# Side-chain replacements in a minibinder against an archaeal GINS protein

The target was a DNA replication complex GINS family protein from a Nitrososphaerales archaeon, possibly a single domain of it: MSKLDKELSIVGFLKDYEAGFLLMPVKVIIKQDLPRIDVGSVNLPEVHEGDVIEVPRWVADIMVKMGFAEIQEESIDLDLFKALSREKMQDPSQISTLKGDFYPRMKIQIKSMKSMMERDESLKEAYEKFSSSAYDLIALRMSKLLYLAGSSSLSPDLERKIAPEEKVLFEIIRSTIEDWRKAILEVE

The starting design was a 64-residue minibinder: MEKKTIKLPKEAVEIFEIQIEILEKEGIIIEIEEVEPDDKDDLPYSLKAGDEMAEQLEKYLKKK

This is the structural model for those sequences.
Amino acid sequence: MSKLDKELSIVGFLKDYEAGFLLMPVKVIIKQDLPRIDVGSVNLPEVHEGDVIEVPRWVADIMVKMGFAEIQEESIDLDLFKALSREKMQDPSQISTLKGDFYPRMKIQIKSMKSMMERDESLKEAYEKFSSSAYDLIALRMSKLLYLAGSSSLSPDLERKIAPEEKVLFEIIRSTIEDWRKAILEVE
Amino acid sequence: MEKKTIKLPKEAVEIFEIQIEILEKEGIIIEIEEVEPDDKDDLPYSLKAGDEMAEQLEKYLKKK
């Protein structure tokens, strides 16, 4: 329960990870010809429709919003389906591997689907289905993380399987449990 | 207290929603610029504004 820094809260850490997500590279397919653009650290070559280039995600998001590009990555819908299926099929004491960028991508999709649903009621069922699946995955993984935090430290194998957002949660829970156990067993 | 103002067009503001809050807590003032960009001529402007945001964000994250 100790706070050593105003940014030690879990929400603060999660916002930091989300900020970092926008700085990570992603591939885009160009949807219309663009001239060379050099602005600060952003150096985009002259490109033509159909070209694939790699840019920071914030650049990709601007280009997509303005209609100049489309992000080339696997569908978050498919990733959610696969992740939930894998997690349900695993032993309750075992956690499956989740892509490191999964939660930011899922959040963007939920936000996008909510916005679209507000303009078109026929999309409400799809939004609710995706949101329900996201909630189910989070609940199942959180249950497994709680179990593991009570029984072990963060091993390299576990760290490889969990998302950065889950690592922060795991470490806070484990530290709290260790402090509690220490205080309960303190006899001197 | 260091003050730095970053002017963002509307489309960049939506992309940086959470990051704006982070930078404002660090003393970087975010000014929303009401521009009406209608074509690819506005892309370089939006990228320049976003690059300023990204630079400050990188500095913030390195302190962590």

The binder presented two helices to the site. On the target, one helical stretch supplied Lys15, Asp16, Glu18, Ala19, Leu22 and Leu23, and another supplied Trp58, Val59, Asp61, Ile62, Lys65 and Met66. Strand and loop residues, including Leu34, Ile37, Val39, Ser41 and Phe68, completed the surface.

All structures and outcomes here come from computational prediction, and real binding may differ. Each trial made one replacement in the baseline, meaning the best design up to that point, and was judged against it.

## Gln19Pro

In the binder's first helix, Gln19 lay against target Ala19 and Leu22. Replacing it with proline sharply reduced predicted binding, and the model could no longer place the binder reliably. Proline lacks the backbone NH needed for helical hydrogen bonding, so it probably disturbed the helix itself.

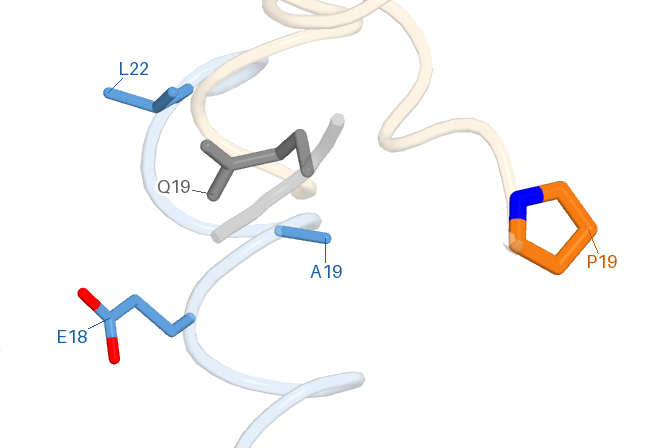
Gln19Pro overlaid on the baseline pose, with the old side chain gray, the new one orange, and target Glu18, Ala19 and Leu22 blue. These views use one predicted model apiece and draw its polar contacts as dashes; the text counts only contacts that most of the models share.

## Ile18Val

The neighboring binder residue, Ile18, rested on target Glu18 and was shortened to valine. Predicted binding was greatly reduced, with no dependable docking arrangement. Valine's shorter reach and weaker helix preference may have mattered, although the original contact hardly explains so large an effect.

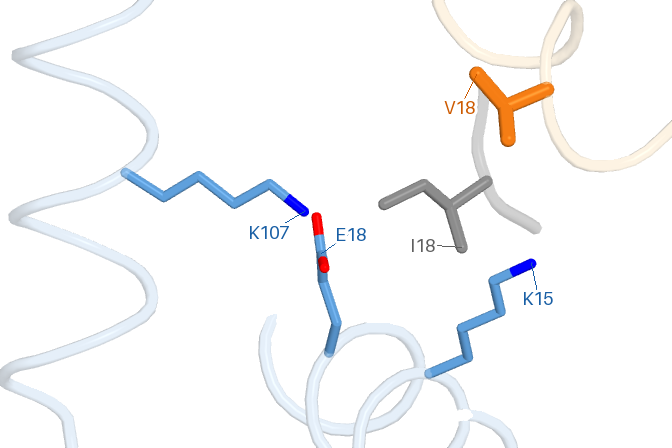
Ile18Val overlaid on the baseline pose near target Lys15, Glu18 and Lys107.

## Ile15Glu

Glutamate replaced binder Ile15, which sat against target Asp61 and Ile62. This reduced predicted binding severely and left the binder's position uncertain. The replacement removed a hydrophobic partner for target Ile62, and its negative charge would probably be unwelcome beside Asp61.

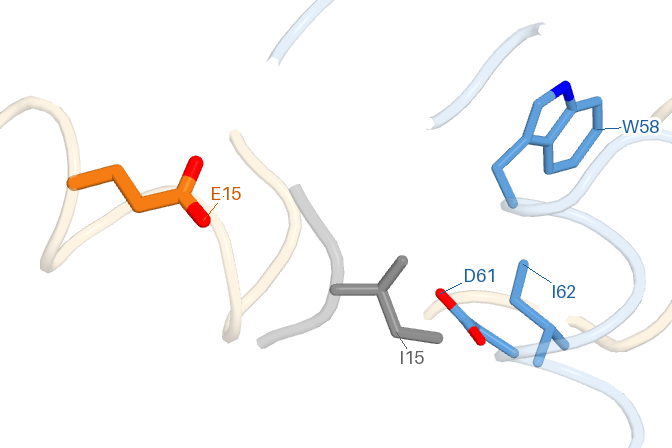
Ile15Glu overlaid on the baseline pose near target Trp58, Asp61 and Ile62.

## Leu61Gly

Late in the binder's second helix, Leu61 leaned on target Asp16. With glycine there, predicted binding was much reduced, and no convincing complex emerged. Glycine offers no side chain for packing and makes a helix more flexible, and either could have contributed.

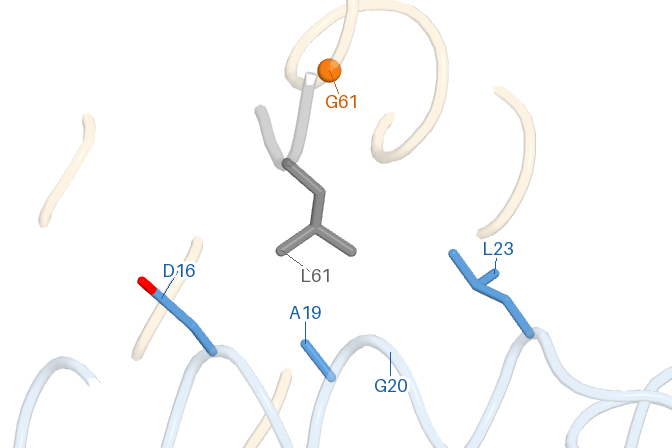
Leu61Gly overlaid on the baseline pose near target Asp16, Ala19, Gly20 and Leu23.

## Ala54His

Binder Ala54, also in the second helix, touched target Trp58 and was enlarged to histidine. The result was a steep reduction in predicted binding, without a trustworthy pose. Where a methyl group already reached the tryptophan, there was probably too little room for an imidazole ring.

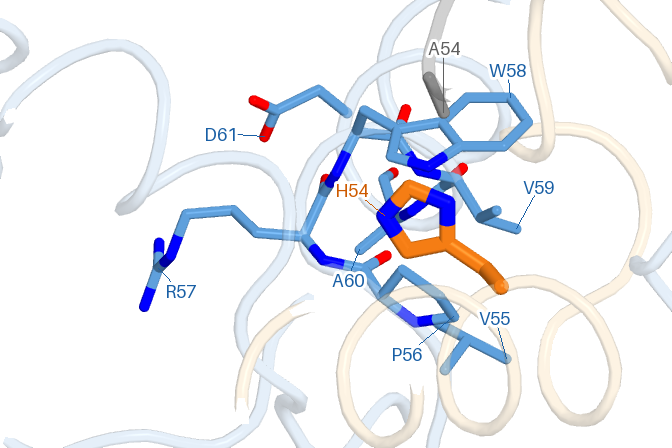
Ala54His overlaid on the baseline pose beside target residues Val55 to Asp61, including Trp58.

## Leu43Gln

This trial put glutamine in place of binder Leu43, which nestled among target Leu34, Ile37, Met66 and Phe68. Predicted binding was markedly reduced. The binder shifted, the glutamine touched only target Ile37, and binder Pro44 lost its hold on that residue. A polar amide seems a poor match for such a greasy patch.

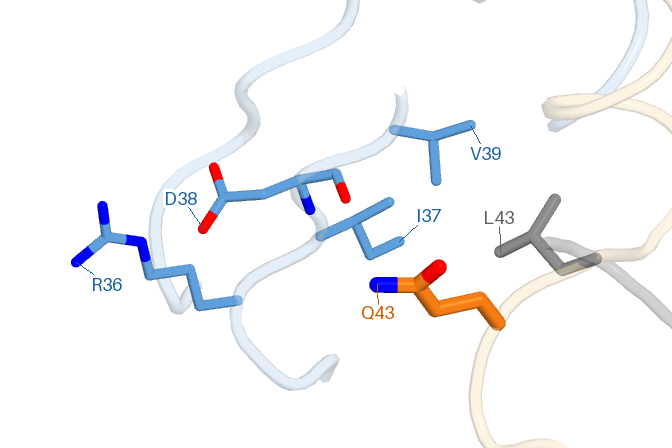
Leu43Gln, with the old binder overlaid on the new pose, near target Arg36, Ile37, Asp38 and Val39.

## Ile15His

Binder Ile15, the partner of target Asp61 and Ile62, was next changed to histidine. Predicted binding was heavily reduced, and the model settled on no reliable placement. A flat, polar ring presumably could not reproduce the fit of a branched hydrocarbon.

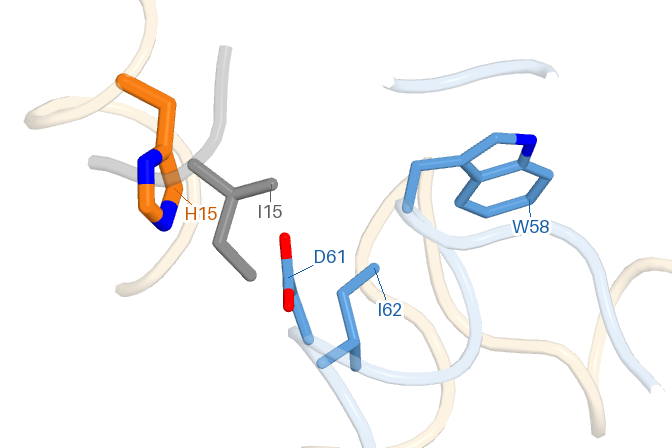
Ile15His overlaid on the baseline pose near target Trp58, Asp61 and Ile62.

## Ile15Tyr

Tyrosine was then tried at binder Ile15, facing the same target Asp61 and Ile62. A large reduction in predicted binding followed, again with an uncertain pose. Since acidic, polar and bulky aromatic replacements all fared badly, this spot appears to need both the compact shape and the nonpolar character of isoleucine.

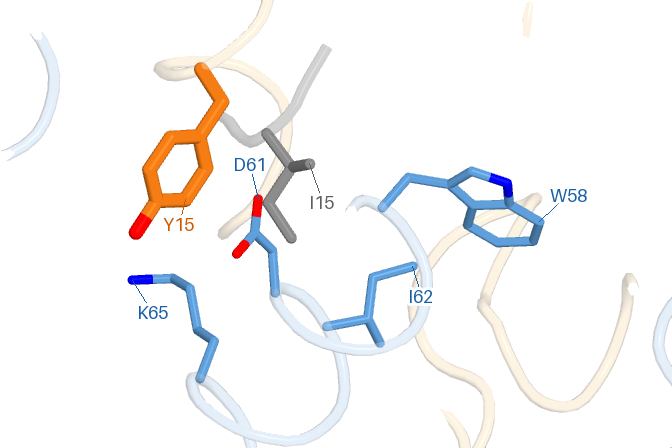
Ile15Tyr overlaid on the baseline pose near target Trp58, Asp61, Ile62 and Lys65.

## Asp51Ala

Alanine replaced Asp51 in the binder's second helix. The aspartate had contacted target Gly40, Ser41, Val42 and Trp58, hydrogen bonding to both the side chain and backbone of Ser41. Predicted binding was improved, and this design became the baseline.

Ala51 kept only the contact with target Trp58, while binder Ile18 gained one with target Ala19. The hydrogen bonds may not have repaid the cost of stripping water from a carboxylate beside hydrophobic residues. Alanine also suits a helix better than aspartate does.

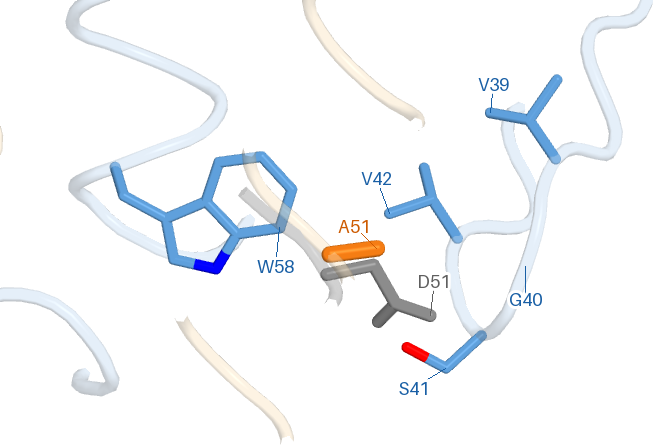
Asp51Ala near target Val39, Gly40, Ser41, Val42 and Trp58.

## Leu43Ile

In the new baseline, binder Leu43 touched target Leu34, Ile37, Met63, Met66 and Phe68. Exchanging it for isoleucine left predicted binding essentially unchanged, so leucine stayed. Ile43 held all those partners except Ile37, which binder Leu47 picked up, and binder Ser46 met target Ile62. Taken with the glutamine result, this suggests that hydrophobicity mattered more here than exact branching.

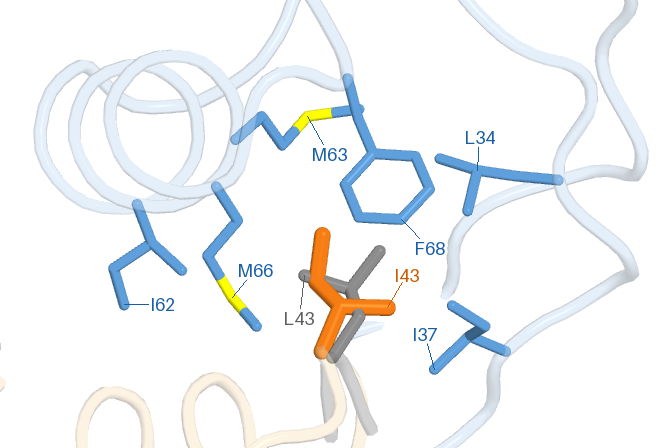
Leu43Ile among target Leu34, Ile37, Ile62, Met63, Met66 and Phe68.

## Gln19Phe

Binder Gln19, now hydrogen bonded to the backbone of target Ala19 as well as lying against Ala19 and Leu22, was replaced with phenylalanine. Predicted binding was reduced, and glutamine was retained.

The ring met target Leu22 and Trp58 but could not supply the hydrogen bond. Binder Phe16 traded target Leu22 for Ile62, which binder Leu47 no longer touched. New contacts from binder Ile18 and Glu21 to target Lys15 apparently did not compensate. Like proline, phenylalanine lacks the amide that seems to suit this position.

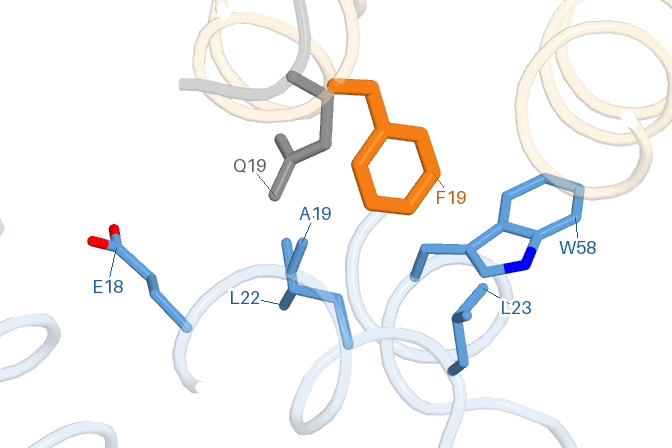
Gln19Phe near target Glu18, Ala19, Leu22, Leu23 and Trp58.

## Ile22Glu

Ile22 of the binder's first helix only grazed target Lys15 and Ala19. Substituting glutamate reduced predicted binding, and the replacement was dropped. Glu22 merely brushed the lysine, forming no salt bridge. Binder Ile18 lost target Ala19, although binder Ile15 gained target Trp58. The isoleucine may have supported neighboring packing, but its faint contacts leave the cause unclear.

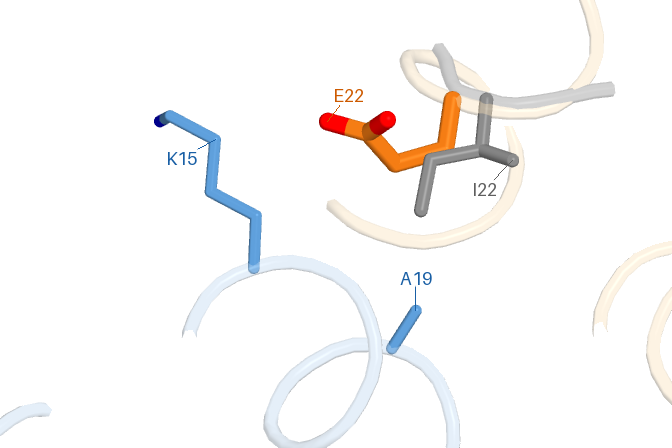
Ile22Glu near target Lys15 and Ala19.

## Glu11Leu

Earlier in the first helix, binder Glu11 lay along target Lys65 and was changed to leucine. This improved predicted binding, and the replacement joined Asp51Ala in the baseline.

Leu11 still lay against the lysine. Binder Ile18 gained target Lys15, while binder Leu47 lost target Trp58. Lysine has a long hydrocarbon stem that leucine can cover, and binder Glu14 already provided a salt bridge to its charged tip. That division of labor plausibly explains the gain.

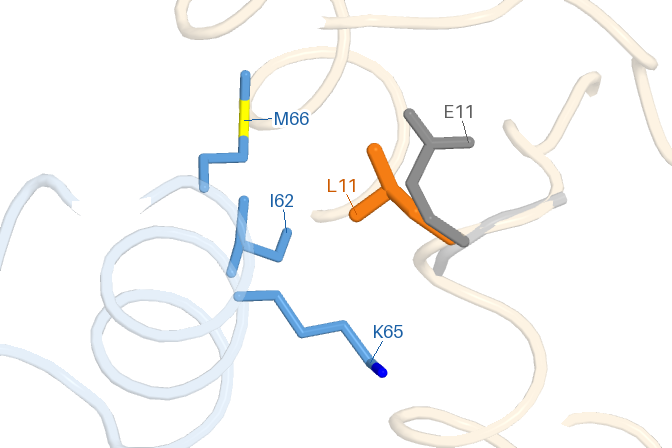
Glu11Leu near target Ile62, Lys65 and Met66.

## Asp42Asn

Binder Asp42, in the second helix, made only glancing contact with target Met66. With asparagine, predicted binding was about the same, and the baseline stood. The contact remained just as faint, suggesting that charge mattered little at this edge of the interface.

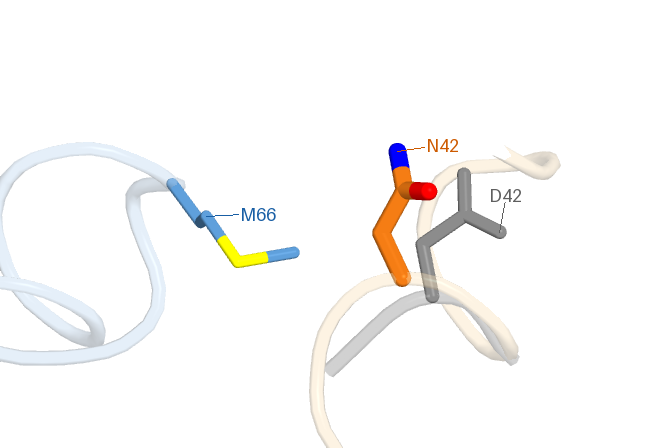
Asp42Asn beside target Met66.

## Leu57Tyr

Tyrosine took the place of Leu57, which rested on target Ala19 and Leu23 from the binder's second helix. Predicted binding was reduced, so leucine remained.

Tyr57 kept both partners, added target Gly20 and hydrogen bonded to the backbone of target Asp16. Elsewhere, binder Leu11, Ile15 and Lys64 gained contacts, while binder Ile18 and Lys25 drew away from target Lys15. The larger ring may have nudged the helices out of their preferred seating, but the contacts alone do not account for the loss.

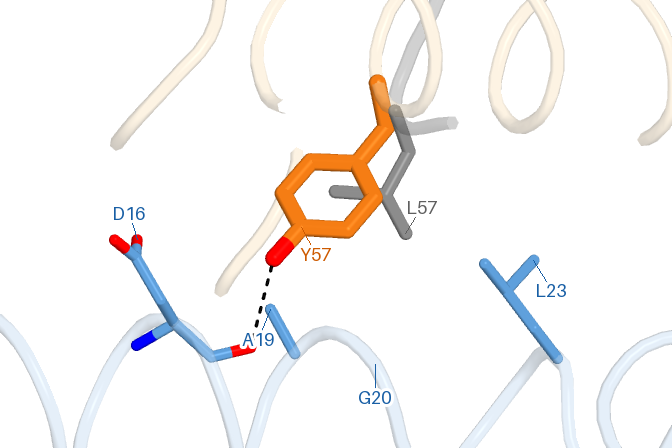
Leu57Tyr near target Asp16, Ala19, Gly20 and Leu23.

## Leu61Ala

Binder Leu61, still leaning on target Asp16, was trimmed to alanine. Predicted binding was drastically reduced, and the replacement was discarded. Ala61 made no lasting target contact. Binder Leu47 regained target Trp58, but binder Leu57 lost target Leu23, and binder Ile18 and Gln19 lost their packing and hydrogen bond, respectively, with target Ala19.

Because alanine favors helices, flexibility alone is unlikely to explain the earlier glycine result. Both trials point to leucine's bulk as a support for this end of the interface.

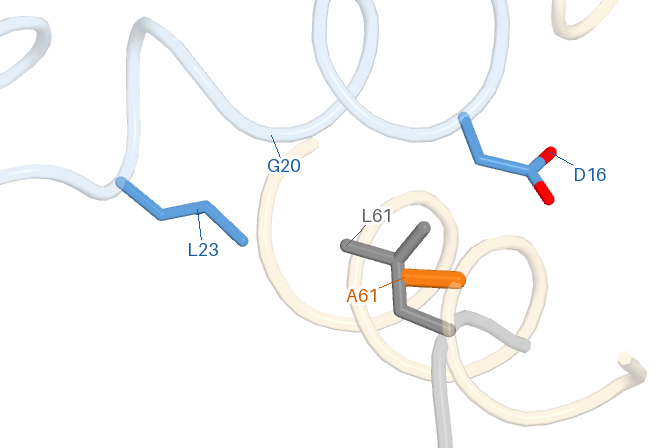
Leu61Ala near target Asp16, Gly20 and Leu23.

## Lys64Arg

The binder's terminal loop residue, Lys64, scarcely reached target Asp16 and was replaced with arginine. Predicted binding was effectively unchanged, and lysine was kept. Arg64 did lie against the aspartate and form a salt bridge, and binder Ile15 gained target Trp58. An ion pair on a mobile, probably exposed chain end may be worth little because water competes for both charges.

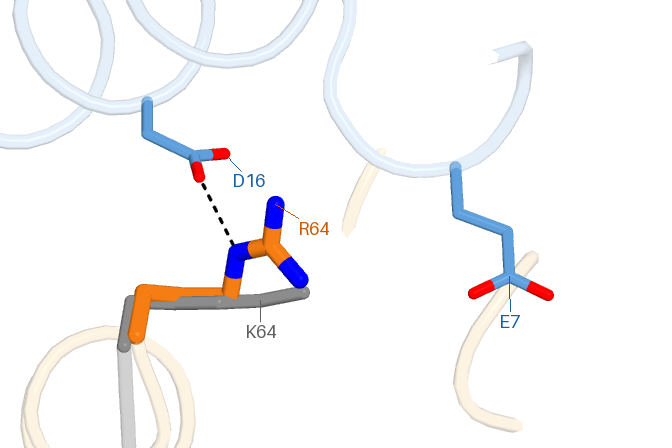
Lys64Arg near target Glu7 and Asp16.

## Leu47Met

Methionine replaced Leu47, which contacted target Ile37, Val59 and Ile62 from the binder's second helix. The trial left predicted binding practically unchanged and was not carried forward. Met47 kept target Val59 and Ile62, gave up Ile37, and reached Trp58 and Met63, while binder Ile15 also gained target Trp58. The flexible side chain seems to have exchanged one hydrophobic fit for a comparable one.

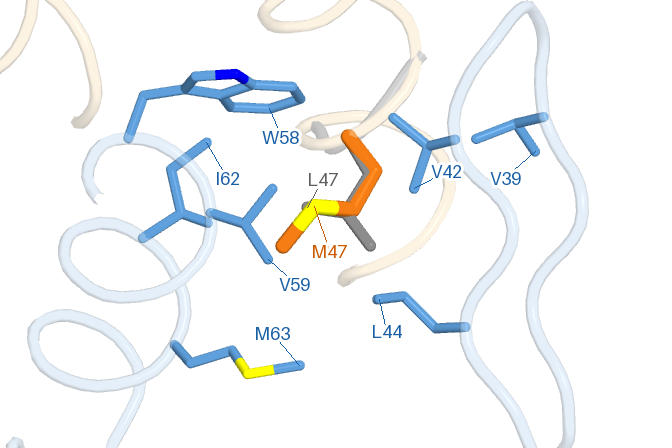
Leu47Met among target Val39, Val42, Leu44, Trp58, Val59, Ile62 and Met63.

## The resulting design

The best design carried Glu11Leu and Asp51Ala. Its predicted binding was greatly improved over the start, and its interface was modelled with confidence.

Its sequence was: MEKKTIKLPKLAVEIFEIQIEILEKEGIIIEIEEVEPDDKDDLPYSLKAGAEMAEQLEKYLKKK

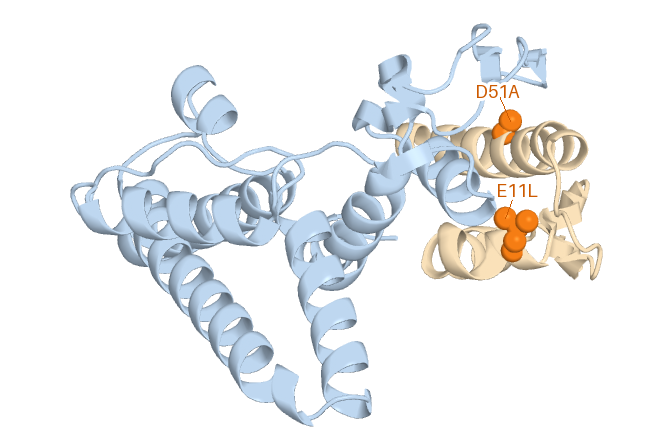
The whole final complex, with the target pale blue, the binder pale orange, and the side chains of Glu11Leu and Asp51Ala as orange spheres.

## What this target wants from a binder

The predictions favor close nonpolar packing from both binder helices. In the first, they favor Leu11 along target Lys65, Ile15 against target Asp61 and Ile62, and Ile18 beside target Lys15, Glu18 and Ala19. Binder Gln19 supplies a hydrogen bond to the target backbone, and Ile22 is preferred to glutamate despite its light contact. Binder Glu14 and Phe16 also engage the target, but neither was varied.

In the second helix, the predictions favor leucine or isoleucine at binder position 43, by target Leu34, Met66 and Phe68, and leucine or methionine at 47, by target Val59 and Ile62. Small alanines at binder positions 51 and 54 suit target Trp58. Leucines at binder positions 57 and 61 suit the surface around target Asp16, Ala19 and Leu23.

The changes to avoid, by these predictions, are proline in the first helix, charged or polar groups at binder positions 15, 43 and 51, rings at 15, 19, 54 and 57, and shorter side chains at 18 and 61. An added hydrogen bond or peripheral salt bridge did not in itself improve predicted binding, whereas both gains came from replacing an acidic side chain with a nonpolar one.